Interviewer: The target is a Replication factor-A protein 1 N-terminal domain-containing protein from Asparagus officinalis, possibly just one domain: MSFDVVGIVITVKSIFSNPTSKRRKVIIVNKEFDQLLVTLRGDLAEIEGASLKILKDTKPVVALLSVIGRNYLGEFQLSTKSSTLVLMNPEIP

The starting binder is a nanobody: QVQLVESGGGLVQAGGSLRLSCTASGYKGDFQLKAWYRQAPGKERELVAAIDNNRKKGYADSVKGRFTISRDNTKNTVSLQMDSLKPEDTAVYYCNAFNLYVLSSSGNRFWGQGTQVTVSS

Backbone model:
Amino acid sequence: MSFDVVGIVITVKSIFSNPTSKRRKVIIVNKEFDQLLVTLRGDLAEIEGASLKILKDTKPVVALLSVIGRNYLGEFQLSTKSSTLVLMNPEIP
Amino acid sequence: QVQLVESGGGLVQAGGSLRLSCTASGYKGDFQLKAWYRQAPGKERELVAAIDNNRKKGYADSVKGRFTISRDNTKNTVSLQMDSLKPEDTAVYYCNAFNLYVLSSSGNRFWGQGTQVTVSS
């Protein structure tokens, strides 16, 4: 099931990287104060994820467009796909 | 079409300074994030510094206290002031920007061609 999410970044984990896989876990807080675990994959993990990590203490707002949600071990988790867009500090009315 | 052009690279002795500049064209609005990356021979590309559209800044630990990122939105530029340079800073430096309103085949990311920085001991 595909979702668009907006929230404040509170945690950015170190990247996991090998020749065939790159991923990075991020925790965001939405306007309802839910903490959402999002796994960034591929270039999003390496590029956008690195920027989020060094900017984390500034509490950046991110919009994640077209992420996949699933329940895993009783927890709802989000993951990016190849079409996912990550937008920093978007101007949302 | 969005184009990023770096300048200011060159050869400098250890302890010296350089100022890199990156100018964007082909889009009149602000980018949400601008950053500098670097890549040394045989190493992976690494993020050096980033500045968001609220002028909040972040730095890699290896450059904190020595490098300063800044942006001038009226000239659509981002700069990297590099002080107290070390041989370990030798790399090709790349400008990177994100643009919400212009998408390419690489998504909303744009890269410059790079500028060489060489720090001699």

Where do they meet?

Designer: The target offers a helical stretch, with acidic Asp43 and Glu48 alongside hydrophobic Ile47, Ile54 and Leu55, and a hydrophobic strand from Leu85 to Met88, followed by Asn89. Numbering is sequential along each chain, without an antibody scheme. All structures and binding effects here are predictions, and experiments might disagree.

Interviewer: The first variant mutates the binder's CDR2 with Lys56 to Tyr and Tyr59 to Trp. The lysine rests against target Thr58, and the tyrosine grazes target Ile54. What happens?

Designer: Predicted affinity decreases, so the starting design remains the incumbent, the best so far. No reliable pose emerges to show which mutation matters.

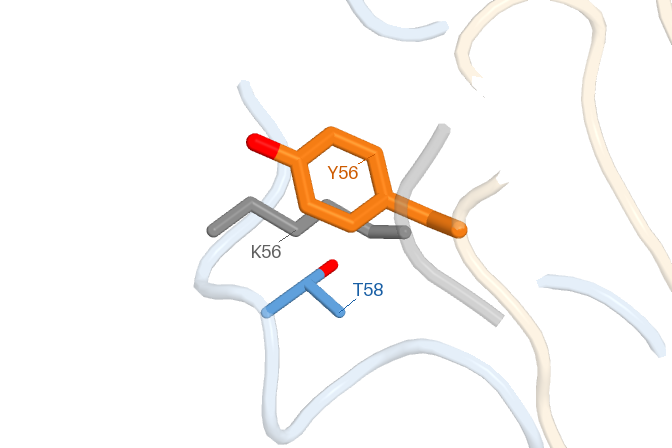
Lys56 to Tyr near target Thr58, with old side chains gray, new ones orange and target residues blue. Here and below, any dashes link polar atoms that lie close in one sampled model; the description keeps to bonds found in a majority of the models.

Interviewer: What about Ala50 to Lys with Asn54 to Val, also in CDR2? Ala50 sits against target Ile54 and Leu55, while Asn54 brushes target Asn89.

Designer: That is a large predicted loss. The binding geometry is uncertain, but a long, charged lysine may fit poorly against that hydrophobic patch.

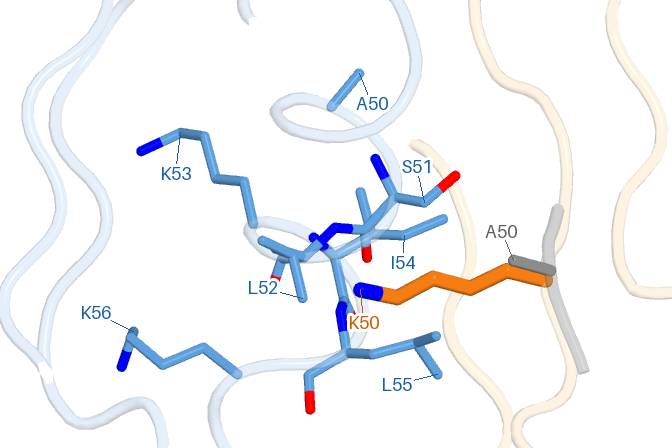
Ala50 to Lys, overlaid on the incumbent's pose near target Ile54 and Leu55.

Interviewer: Next is Leu33 to Val in CDR1 with Arg109 to Asp in CDR3. Leu33 touches target Met88; Arg109 touches target Asp43 and Ile47 and forms a salt bridge with target Glu48.

Designer: The pair is expected to hurt. There is no dependable pose, though the acidic patch could plausibly repel aspartate.

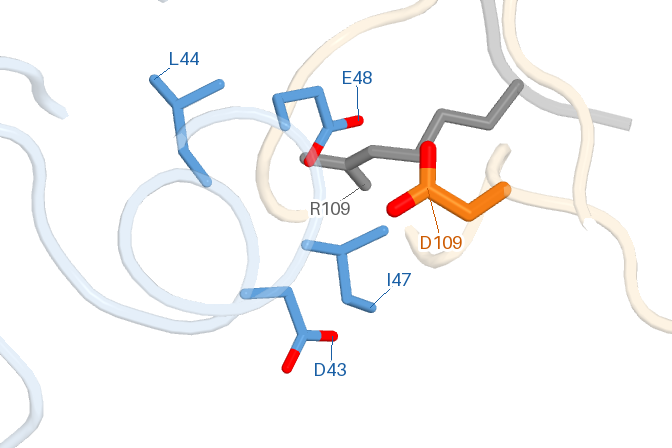
Arg109 to Asp beside target Asp43, Ile47 and Glu48.

Interviewer: And Arg109 to Leu at that same patch, with Lys57 to Tyr in CDR2? Lys57 only skims target Leu55 and Thr58.

Designer: This variant is much less likely to bind, by the model, and cannot be placed reliably. Losing the salt bridge with no replacement nearby may contribute.

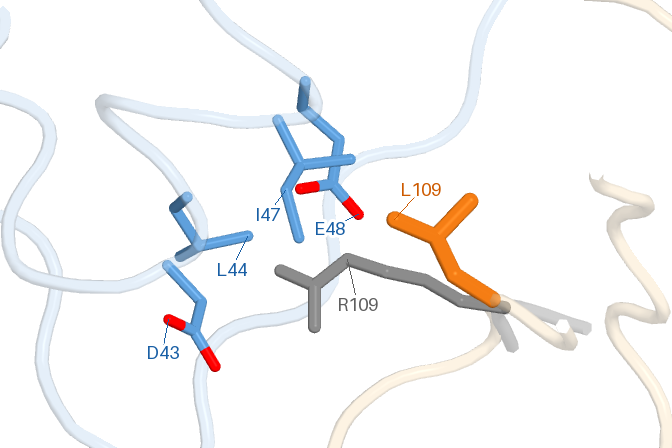
Arg109 to Leu, overlaid on the incumbent's pose near target Asp43 and Glu48.

Interviewer: Now take Asn54 to Leu, plus Leu100 to Val, Val102 to Leu and Gly107 to Arg in CDR3. Asn54 grazes target Asn89, Leu100 meets target Leu87, and the others lack steady contacts.

Designer: Predicted affinity increases greatly, making this the incumbent. Leu54 settles against target Asn89, Val100 keeps target Leu87, and binder Asn53 gains a hydrogen bond to the target's Met88 backbone. Leu102 and Arg107 show no steady contact here. Better seating of CDR2 may explain the gain, but no mutation is isolated.

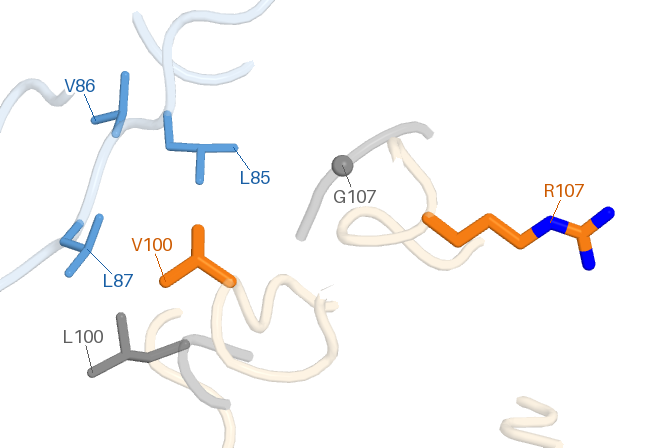
Leu100 to Val and Gly107 to Arg, with target Leu85, Val86 and Leu87.

Interviewer: From there, what does Arg109 to Asn do alone? The arginine now forms salt bridges with target Asp43 and Glu48 and touches target Ile47.

Designer: It is computed to be strongly favorable and is carried forward. Asn109 merely brushes target Ile47, but binder Arg107 now reaches target Glu48, binder Phe98 meets target Ile47, and binder Gln32 meets target Met88. Binder Leu47 loses target Ser51. The smaller, neutral residue may let Arg107 take over the acidic patch.

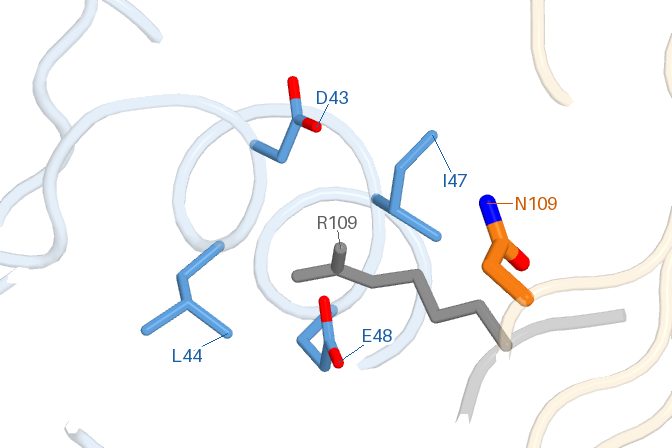
Arg109 to Asn near target Asp43, Ile47 and Glu48.

Interviewer: How about Asp52 to Asn in CDR2 with Asn96 to Arg in CDR3? Asp52 hydrogen-bonds to target Asn89, and Asn96 lightly touches target Ile47.

Designer: They are expected to hurt badly, and no convincing pose forms. Altered hydrogen bonding or arginine's bulk could be responsible.

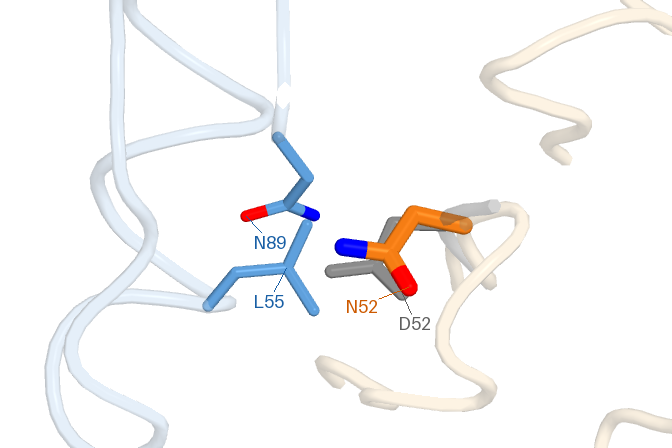
Asp52 to Asn, overlaid on the incumbent's pose near target Leu55 and Asn89.

Interviewer: Consider Asp52 to Phe, at that same hydrogen bond, with Phe98 to Val in CDR3. Phe98 lies against target Ile47, Glu48 and Met88.

Designer: Predicted affinity decreases sharply. Phe52 reaches target Leu55, Pro60, Met88 and Asn89, but binder Asn53 loses both its hydrogen bonds and binder Leu54 leaves target Asn89. Val98 hardly reaches the helix. The new packing apparently cannot replace what is lost.

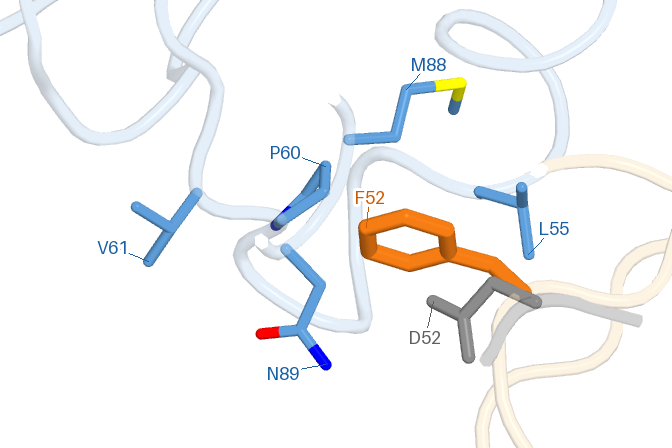
Asp52 to Phe among target Leu55, Pro60, Met88 and Asn89.

Interviewer: What about Leu102 to Trp alone? In the incumbent, this leucine contacts target Leu87.

Designer: It brings a large predicted loss. Tryptophan still touches target Leu87, but the pose shifts and the binder's framework Trp111 loses target Ile47. The ring probably needs more room than this position offers.

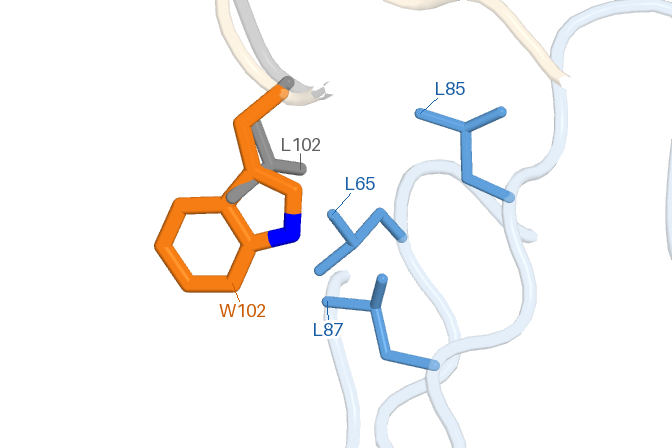
Leu102 to Trp beside target Leu65, Leu85 and Leu87.

Interviewer: Another variant combines Ala50 to Thr, Leu54 to Phe, Ser106 to Glu and Arg107 to Met. Ala50 touches target Ile54, Leu54 touches target Asn89, and Ser106 skims target Leu85. Arg107 meets target Leu44 and pairs with target Glu48.

Designer: The combination is computed to be strongly unfavorable, with no trustworthy pose. Removing a positive charge while adding a negative one may suit the acidic helix poorly, though the CDR2 mutations could also matter.

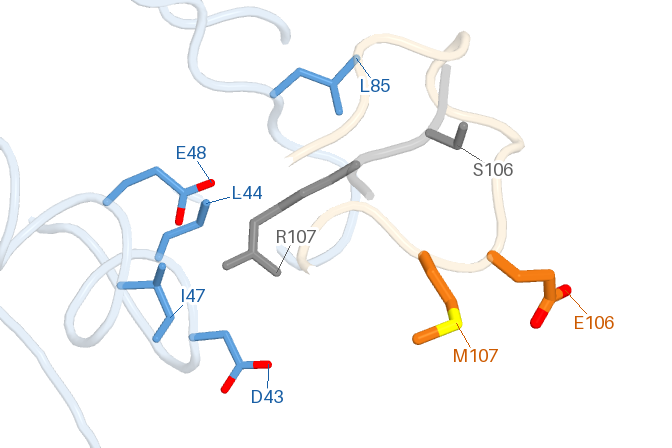
Arg107 to Met and Ser106 to Glu, overlaid on the incumbent's pose near target Asp43, Glu48 and Leu85.

Interviewer: And Leu102 to Val with Asn109 to Lys? The leucine rests on target Leu87, while the asparagine grazes target Ile47.

Designer: That variant is less likely to bind, by the model. Lys109 contacts target Ile47 and forms a salt bridge with target Glu48, but Val102 only brushes target Leu85. Lost strand packing may outweigh the bridge, or another positive charge near binder Arg107 may be unwelcome.

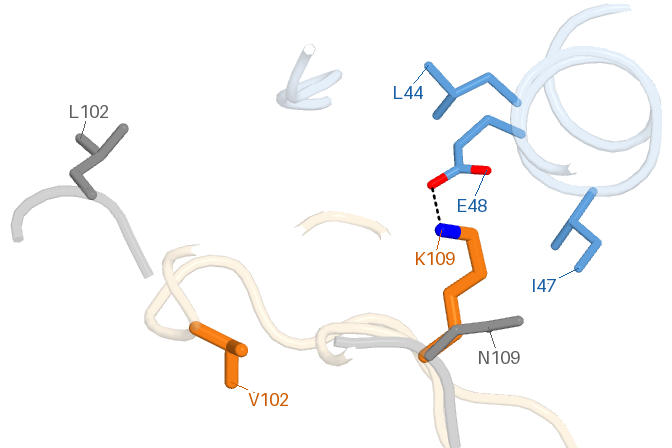
Leu102 to Val and Asn109 to Lys near target Ile47 and Glu48, with the incumbent overlaid on the new pose.

Interviewer: What does Lys57 to Pro do, given that lysine's faint contact with target Leu55 and Thr58?

Designer: It is expected to hurt. Proline keeps those light contacts, yet binder Phe98 and Trp111 both lose target Ile47. Its constrained backbone may alter how the whole binder sits.

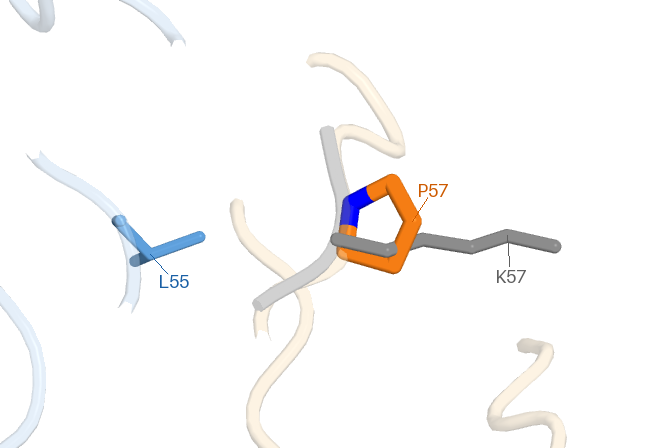
Lys57 to Pro near target Leu55.

Interviewer: Suppose Leu33 to Val comes with Lys56 to Arg. Leu33 now touches target Ser51, and Lys56 touches target Thr58.

Designer: That is a predicted gain, and both enter the incumbent. Val33 contacts target Ser51 and Met88, Arg56 adds a hydrogen bond to the target's Thr58 backbone, and binder Phe98 gains target Ser51. Either mutation could contribute. Valine also appears in an earlier losing pair, so a loss need not condemn every mutation in it.

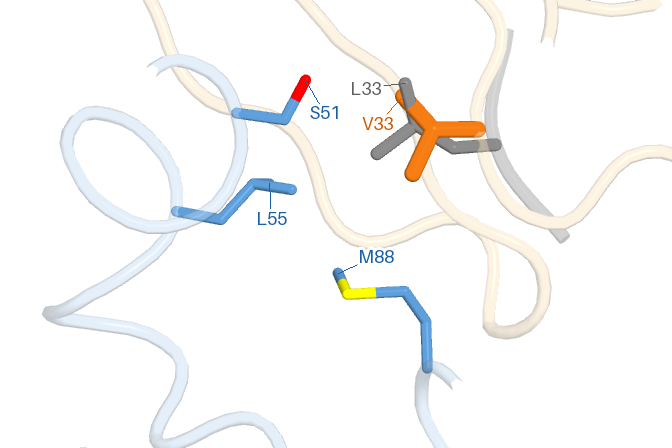
Leu33 to Val among target Ser51, Leu55 and Met88.

Interviewer: Next come Ala50 to Thr and Leu54 to Ile, whose present partners are target Ile54 and Asn89, respectively.

Designer: Predicted affinity decreases steeply. Thr50 contacts target Leu55 instead, the new isoleucine keeps target Asn89, and binder Phe98 loses target Ser51. Both replacements branch close to the backbone, which may be awkward here, but these modest contact changes don't fully explain the loss.

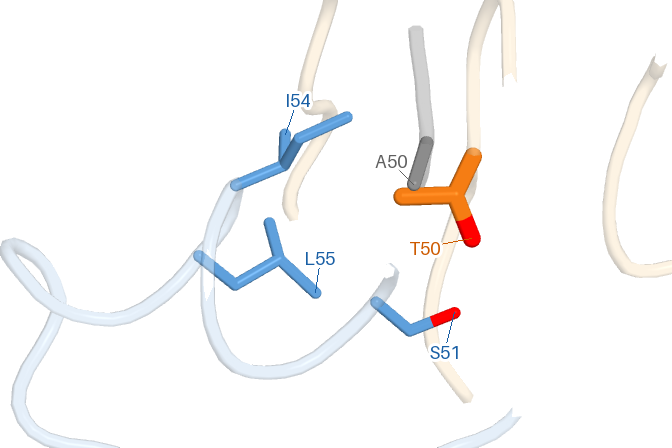
Ala50 to Thr beside target Ser51, Ile54 and Leu55.

Interviewer: What about Ala50 to Tyr, Arg56 to His, Gly58 to Leu and Arg107 to Tyr? Ala50 touches target Ile54, Arg56 bonds to target Thr58, Gly58 skims target Ile54 and Leu55, and Arg107 bridges target Asp43 and Glu48.

Designer: Together they are computed to be highly unfavorable. Without a credible pose, I can only suggest crowding around CDR2 and the loss of both arginines' polar contacts.

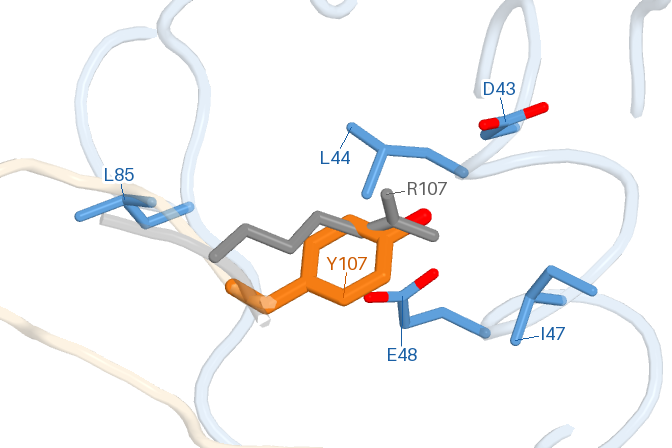
Arg107 to Tyr, overlaid on the incumbent's pose near target Asp43, Leu44 and Glu48.

Interviewer: And Leu54 to Asp alone, where leucine lies against target Asn89?

Designer: The result is a predicted loss. Aspartate scarcely reaches target Asn89, binder Asn53 loses its bond to the target's Met88 backbone, and binder Gln32 loses target Leu87 and Met88. Leucine's packing seems to help hold these residues against the strand.

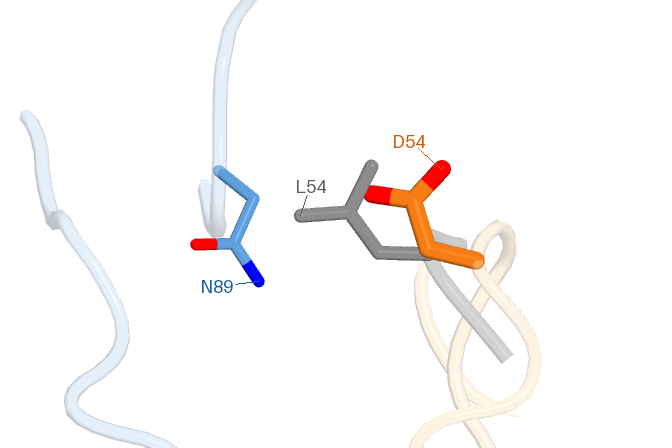
Leu54 to Asp beside target Asn89.

Interviewer: How does Asp52 to Val fare alone? The aspartate still hydrogen-bonds to target Asn89.

Designer: It is far less likely to bind, by the model, and has no well-defined pose. Valine's side chain cannot make that bond. Since the asparagine and phenylalanine variants also lose, albeit with other mutations, the carboxylate itself may matter.

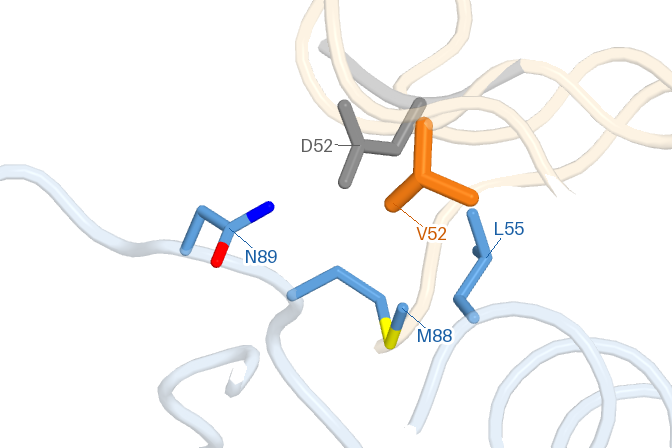
Asp52 to Val, overlaid on the incumbent's pose near target Leu55, Met88 and Asn89.

Interviewer: Within CDR3, take Phe98 to Tyr, Leu102 to Ala, Arg107 to Tyr and Asn109 to Leu. Phe98 contacts target Ile47, Glu48 and Ser51, and Leu102 contacts target Leu87. Arg107 bridges target Asp43 and Glu48, while Asn109 touches target Ile47.

Designer: These are expected to hurt considerably. Tyr98 loses target Ser51, Ala102 only grazes the strands, and Leu109 keeps target Ile47. Tyr107 hydrogen-bonds to target Glu48, but both salt bridges disappear, as does binder Gln32's bond to the target's Val86 backbone. Reduced charge pairing and looser packing probably both count.

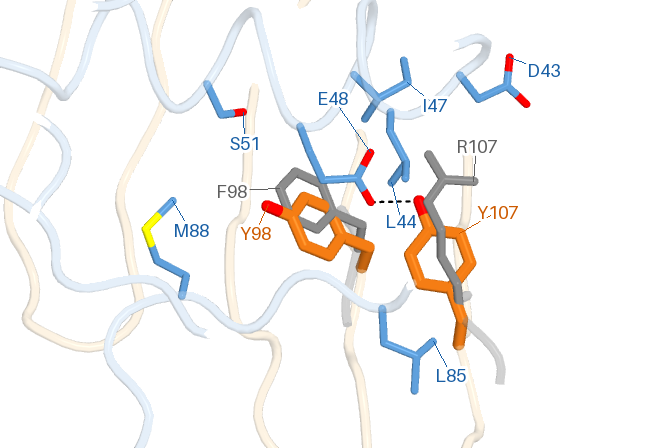
Arg107 to Tyr and Phe98 to Tyr near target Asp43, Ile47, Glu48 and Ser51.

Interviewer: What of Val33 to Ile, Asp52 to Trp, Phe98 to His and Ser105 to His? Val33 touches target Ser51 and Met88, Asp52 bonds to target Asn89, Phe98 rests on the helix, and Ser105 brushes target Leu85.

Designer: The predicted loss is large. His98 hydrogen-bonds to target Glu48, and His105 to the target's Ser83 backbone. Ile33 keeps target Met88, and Trp52 contacts target Ser51, Leu55 and Met88. However, position 52 loses its bond to target Asn89, and binder Asn53 loses its bond to target Met88, suggesting that the added bulk displaces CDR2.

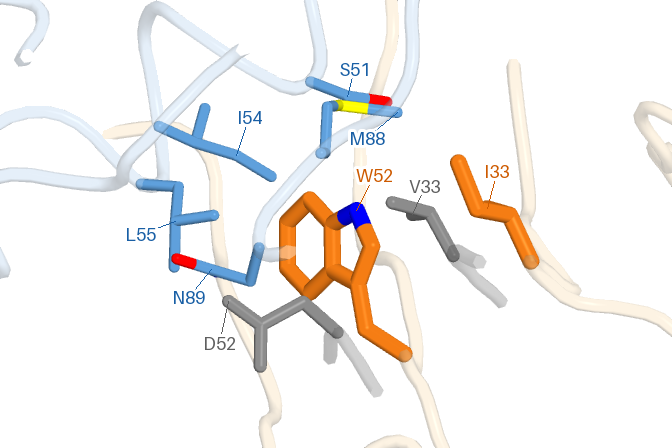
Asp52 to Trp and Val33 to Ile among target Ser51, Leu55, Met88 and Asn89.

Interviewer: Which design is best overall?

Designer: The incumbent carrying Leu33 to Val, Asn54 to Leu, Lys56 to Arg, Leu100 to Val, Val102 to Leu, Gly107 to Arg and Arg109 to Asn. Its interface is confidently modelled, and it represents a large predicted gain over the start: QVQLVESGGGLVQAGGSLRLSCTASGYKGDFQVKAWYRQAPGKERELVAAIDNLRRKGYADSVKGRFTISRDNTKNTVSLQMDSLKPEDTAVYYCNAFNVYLLSSSRNNFWGQGTQVTVSS

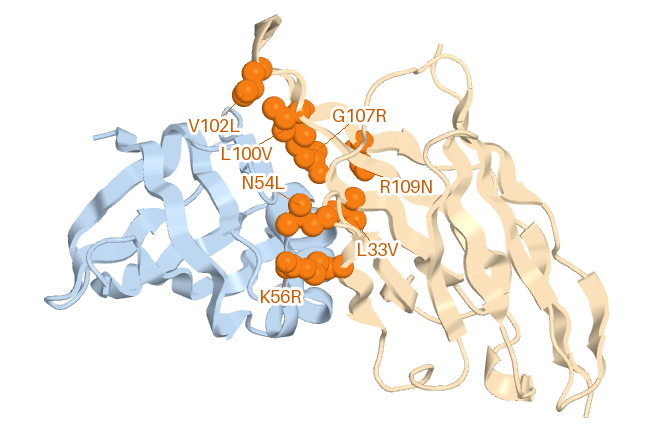
The final complex, with the target pale blue, the binder pale orange and mutated side chains as orange spheres.

Interviewer: So what does this target want from a binder?

Designer: The predictions favor a closely fitted CDR2: Asp52 and Asn53 hydrogen-bonding around target Asn89, Leu54 packing beside them, small Ala50 against target Ile54, and Arg56 reaching the target's Thr58 backbone. Along the target strand, they favor moderately sized hydrophobic side chains at binder positions 33, 100 and 102, with binder Gln32 bonding to the backbone. Against the helix, they favor the binder's aromatic Phe98 and Trp111 on target Ile47, and its Arg107 pairing with target Asp43 and Glu48, beside a neutral Asn109.

They disfavor replacing the binder's Asp52, or introducing aspartate at 54, proline at 57 or tryptophan at 102. Enlarging binder Ala50 and replacing Phe98 or Arg107 also look costly, though that evidence comes only from combined mutations.